The target is a bacterial DUF6855 domain-containing protein.

Target sequence: MIQKLYTPSKRKTFHFGFSLDDEFITITTEKGYEHQYLKRALEDLYLWLWEEKQGGWVFLGSTGEENTPQPETVEAWARAKENPIGGFYGITAGRKGRFSSYIPSILEFQGFAEIENKSQNIRMRALSA

Starting minibinder sequence: HMSLKEKIKKLKKLARLYRARSNMAEIAFRQLVKAMESKEKNGGSKKKKKKKKDDDYGDDYYDDLIAMALEQLIWSLERLVETAEKIIKVLQ

All structures and binding effects described here are computed predictions, not experimental measurements.

Round 1 makes the change Arg21Tyr in the binder's first helix, where the arginine forms a salt bridge with target Glu43. The variant is predicted to bind worse, and the starting sequence remains the working design. The tyrosine lies against target Leu47, a nonpolar contact that probably does not make up for the lost charge pair in this setting.

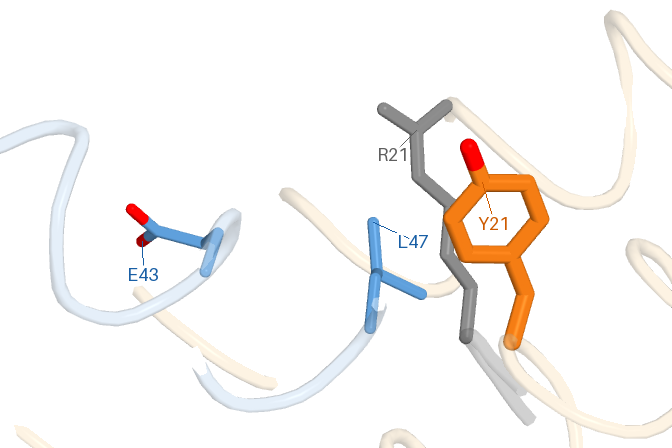
Arg21Tyr with target Glu43 and Leu47, showing the old side chain in gray, the new one in orange and target residues in blue. Each close-up shows one of several predicted models, with close polar atoms joined by dashes; the text follows the consensus of the predictions, so the two can differ.

Round 2 tests Trp75Lys in the second helix, where the tryptophan rests against target Glu43. Predicted affinity is higher, and the change is carried forward. The lysine only grazes target Asp22, so direct contacts do not explain the gain. A flexible, positive side chain may suit these acidic surroundings better than a bulky ring.

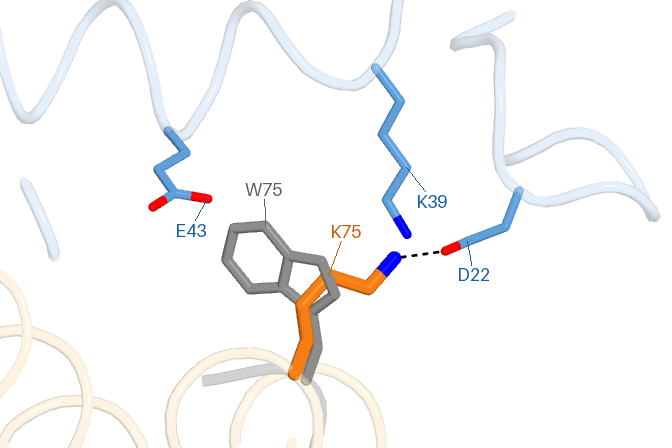
Trp75Lys with target Asp22, Lys39 and Glu43.

Round 3 combines Gln72Tyr and Ser76Phe in the second helix. The glutamine hydrogen-bonds to target Gln110 and contacts target Phe112, which the serine just reaches. The pair ranks far lower and is discarded. No reliable bound arrangement emerges, so new contacts cannot be assigned. Two added aromatic rings may crowd the site, though neither can be blamed individually.

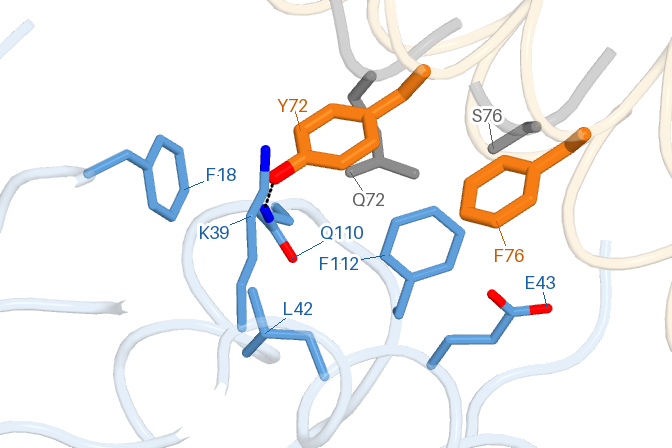
Gln72Tyr and Ser76Phe among target Phe18, Lys39, Leu42, Glu43, Gln110 and Phe112.

Round 4 introduces Gln31Tyr in the first helix and Met68Val in the second. The glutamine touches target Gln110 and Gly111, while the methionine nestles among target Met1, Gln3, Phe16, Phe18 and Phe109. The changes are predicted to weaken binding greatly and are not kept. The tyrosine hydrogen-bonds to the backbone of target Phe109, but the valine reaches only target Met1 and Phe109. Underfilling this largely hydrophobic pocket is a plausible cause, although the tyrosine may also contribute.

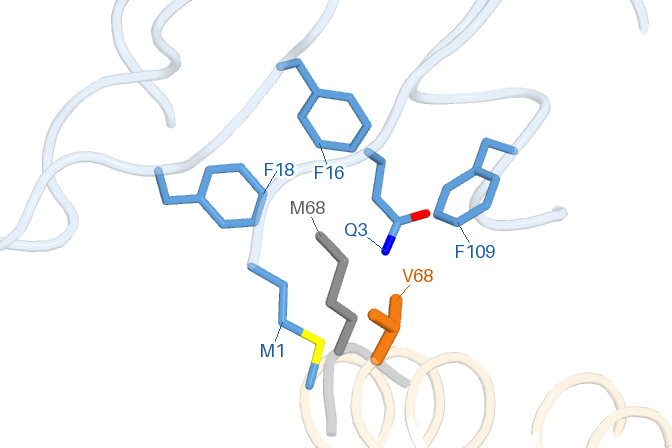
Met68Val with target Met1, Gln3, Phe16, Phe18 and Phe109.

In round 5, Gln72Asn shortens the binder side chain that hydrogen-bonds to target Gln110 and touches target Phe112. Predicted affinity is lower, so the glutamine stays. Asparagine keeps the Phe112 contact without the hydrogen bond, and binder Gln31, Ala67 and Met68 also lose some packing. The shorter reach probably makes for a poorer fit across this region.

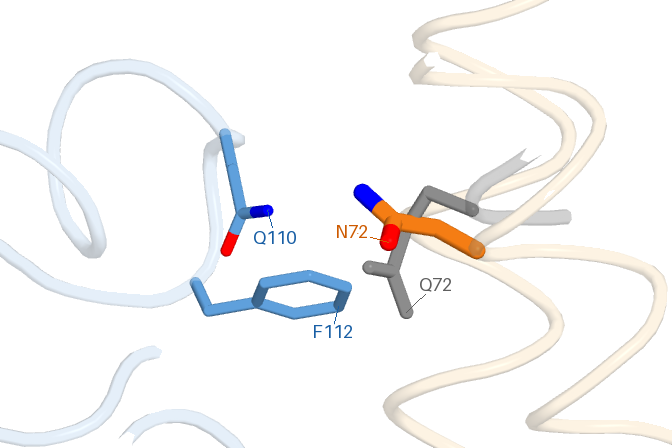
Gln72Asn beside target Gln110 and Phe112.

Round 6 changes neighbors in the first helix, Arg16Thr and Leu17Arg. The original arginine only brushes target Glu51, and the leucine sits against target Leu47. Together the changes are predicted to strengthen binding, and both enter the working design. Binder Thr16 contacts target Glu51, while binder Arg17 retains the Leu47 contact and forms a salt bridge with Glu51. Arginine's long stem can stand in for leucine while its tip pairs with an acid, a likely benefit that this round does not isolate.

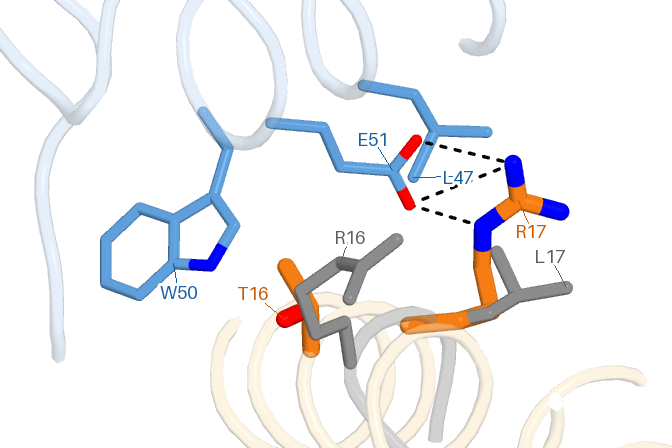
Arg16Thr and Leu17Arg with target Leu47, Trp50 and Glu51.

Round 7 pairs Arg19Glu with Arg21Tyr in the first helix. Binder Arg19 lies against target Trp50, and binder Arg21 is salt-bridged to target Glu43. This variant ranks higher and becomes the working design. The glutamate hydrogen-bonds to Trp50, the tyrosine hydrogen-bonds to Glu43 while touching target Leu47, and binder Asn23 gains a hydrogen bond to target Tyr46. In round 1 the same tyrosine ranks lower and lacks the Glu43 bond. Its value may depend on its neighbors, or the glutamate may outweigh its cost.

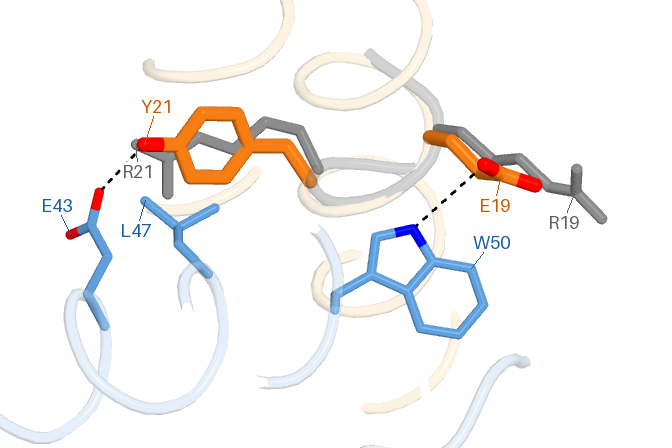
Arg19Glu and Arg21Tyr with target Glu43, Leu47 and Trp50.

In round 8, Ala20Gly removes a first-helix methyl group that rests against target Tyr46 and Trp50. Predicted affinity is essentially unchanged, and the alanine is retained. Glycine makes only glancing contact there, and the links from binder Glu19 to target Trp50, binder Glu71 to target Lys39 and binder Gln72 to target Gln110 lose their polar bonds. The contacts do not explain why this costs so little.

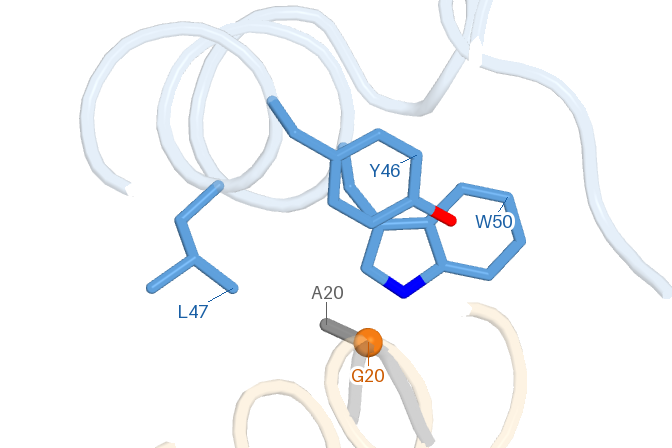
Ala20Gly with target Tyr46, Leu47 and Trp50.

Round 9 tests Gln31Lys and Asn42Ala in the first helix. The glutamine touches target Gln110, whereas the asparagine has no consistent partner on the target. The variant ranks about level with the working design, and neither change is adopted. The lysine keeps the Gln110 contact and adds a hydrogen bond to the backbone of target Phe109, which may be worth little more than the bonds to water it replaces.

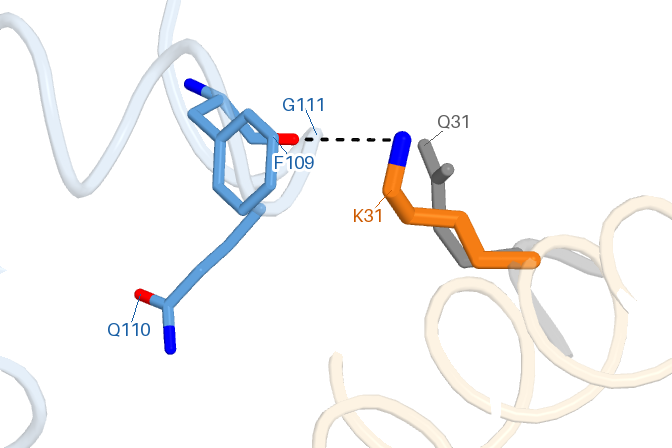
Gln31Lys beside target Phe109, Gln110 and Gly111.

Round 10 makes one change in each helix, Met24Val and Glu71Tyr. The methionine contacts target Tyr46 and Phe112. The glutamate forms a salt bridge with target Lys39 but also sits near the negative charge of target Asp22. Predicted binding hardly moves, and the working design stands. Valine still reaches both aromatic rings, and the tyrosine only skims Asp22 and Lys39. A smaller hydrophobic residue seems adequate at binder position 24, while losing an attraction and a repulsion at position 71 may roughly cancel.

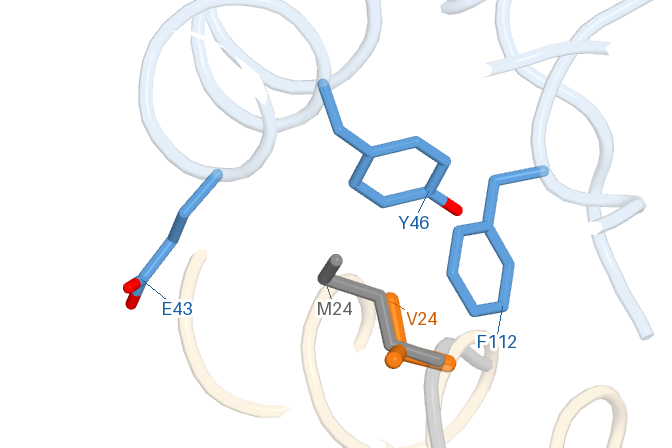
Met24Val with target Glu43, Tyr46 and Phe112.

Round 11 combines Ala20Asp and Gln72Ile. The alanine sits against target Tyr46 and Trp50, and the glutamine bonds to target Gln110 while touching target Phe112. The pair is predicted to destabilize the complex severely and is dropped. The binder cannot be placed with confidence, leaving its contacts unknown. Burying a charge against aromatic rings could be costly, as could replacing a slender amide with a branched nonpolar group, and the two effects cannot be separated.

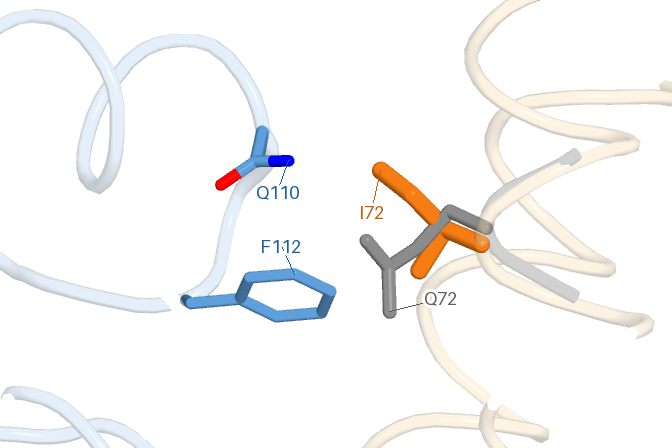
Gln72Ile with target Gln110 and Phe112, with the variant superimposed on the earlier design's pose.

Round 12 introduces Arg17Gln in the first helix and Leu65Gln in the second. The arginine lies along target Leu47 and pairs with target Glu51, and the leucine rests on target Phe109. The variant is predicted to bind worse and is set aside. Both glutamines make only faint contact with those partners, and binder Gln72 loses its hydrogen bond. The missing salt bridge, the reduced hydrophobic packing or both probably account for the decline.

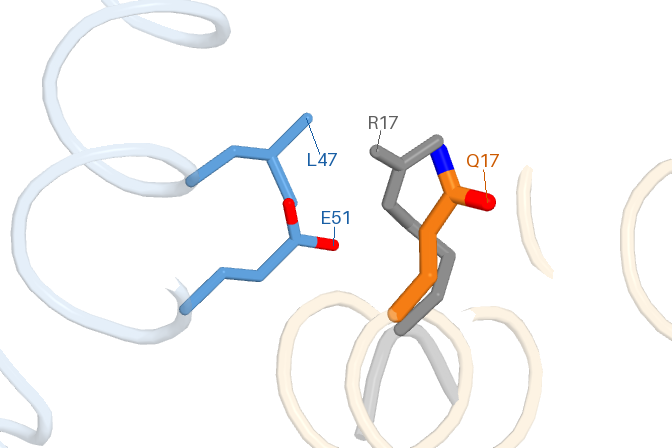
Arg17Gln with target Leu47 and Glu51.

Round 13 tests Lys75Arg and Arg79Leu in the second helix. The lysine just reaches target Glu43, whereas binder Arg79 presses against it and forms a salt bridge. Predicted affinity is lower, and neither change is kept. The new Arg75 takes over the salt bridge and the leucine stays in contact with Glu43, but binder Tyr21 loses its hydrogen bond and packing there. This suggests that the arrangement around the acid matters beyond simply having a charge pair.

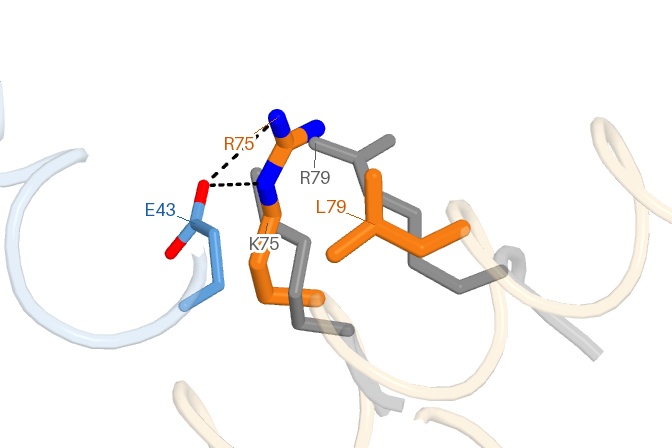
Lys75Arg and Arg79Leu around target Glu43.

Round 14 pairs Arg17Asn with Asn23Phe in the first helix. The arginine engages target Leu47 and Glu51. Binder Asn23 hydrogen-bonds to target Tyr46 and the backbone of target Ala129, and touches target Ser128. The variant ranks far lower and is discarded. The new asparagine scarcely reaches Glu51, and the phenylalanine lies against target Leu127, Ser128 and Ala129 without hydrogen bonds. The binder also shifts, separating its Glu19 from target Trp50 and its Ala20 from target Tyr46. Lost polar anchors and added bulk may both contribute.

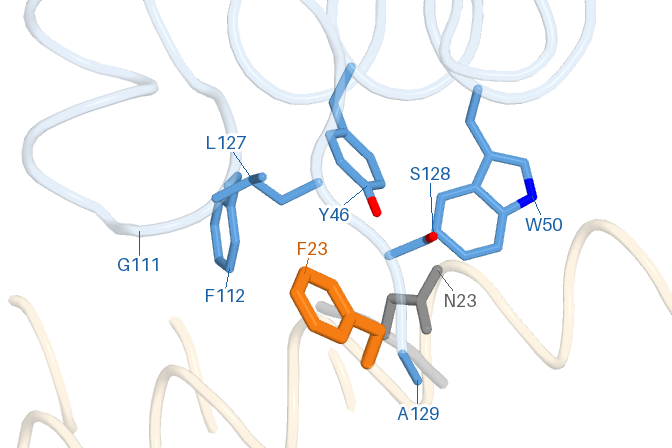
Asn23Phe with target Tyr46, Trp50, Gly111, Phe112 and Leu127 to Ala129.

Round 15 makes the second-helix changes Leu65Ile and Glu71Lys. The leucine contacts target Phe109, and the glutamate pairs with target Lys39 close to target Asp22. The variant is predicted to bind about as well, so the working design is unaltered. Isoleucine preserves the Phe109 contact, and the lysine only brushes Asp22. As in round 10, relief of repulsion may offset the lost salt bridge.

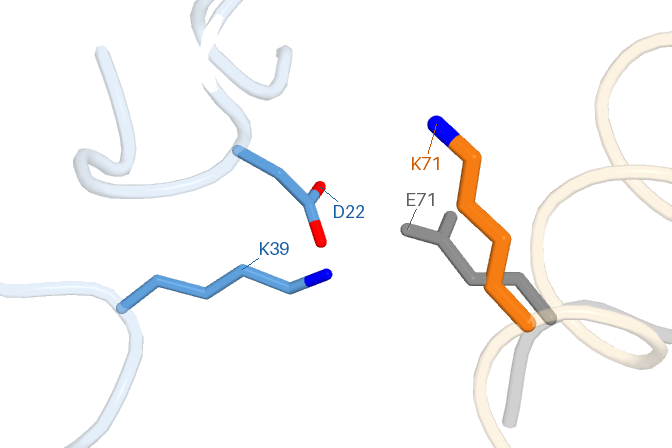
Glu71Lys with target Asp22 and Lys39.

Round 16 combines Ala20Gly with Lys86Glu. The alanine touches target Tyr46 and Trp50, while the lysine, late in the second helix, makes no lasting target contact. The ranking is about the same, and the changes are not adopted. Glycine again makes only slight contact, and the glutamate finds no steady partner. Binder Glu19 and Gln72 lose their hydrogen bonds, while binder Thr16 gains a backbone hydrogen bond with target Trp50. Together with round 8, this suggests that the methyl group is dispensable.

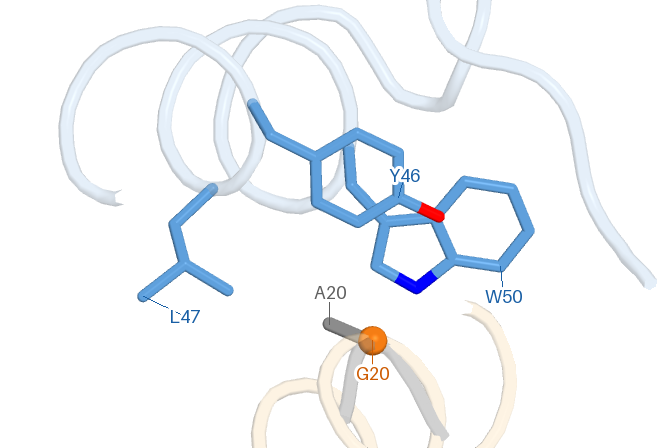
Ala20Gly beside target Tyr46, Leu47 and Trp50.

The best design overall is the one from round 7, carrying Arg16Thr, Leu17Arg, Arg19Glu, Arg21Tyr and Trp75Lys. It ranks far higher than the starting design, and its interface is predicted with confidence.

Final sequence: HMSLKEKIKKLKKLATRYEAYSNMAEIAFRQLVKAMESKEKNGGSKKKKKKKKDDDYGDDYYDDLIAMALEQLIKSLERLVETAEKIIKVLQ

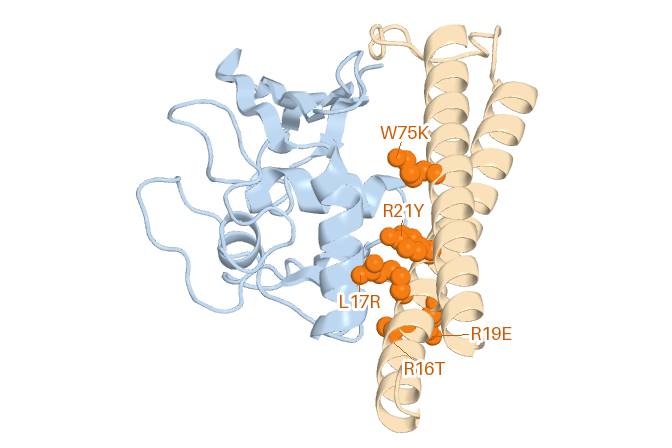
The final complex, with the target in pale blue, the binder in pale orange and side chains that differ from the start as orange spheres.

Against this target, the predictions favor long, charged or hydrogen-bonding side chains facing the helix that bears target Glu43, Leu47, Trp50 and Glu51. Binder Arg17 spans Leu47 and Glu51, binder Glu19 bonds to Trp50, and binder Tyr21 and Arg79 share Glu43. Support for these residues comes from paired changes, and the tyrosine is favored only in combination. Lysine in place of tryptophan at binder position 75 is the only gain shown in isolation.

Across the target's aromatic surface, the predictions favor keeping a long hydrophobic residue at binder position 68, nonpolar residues at 24 and 65, a small residue at 20, and the amides Asn23 and Gln72. Every variant replacing Gln72 ranks lower, yet several others lose its hydrogen bond without penalty, so its size and shape probably matter too. Binder position 71 appears tolerant, and position 31 accepts lysine. With the caution that most were tested in pairs, the changes the predictions advise against are short polar residues at 17, an acid at 20, glutamine at 65, valine at 68, leucine at 79, and bulky rings at 23, 72 or 76.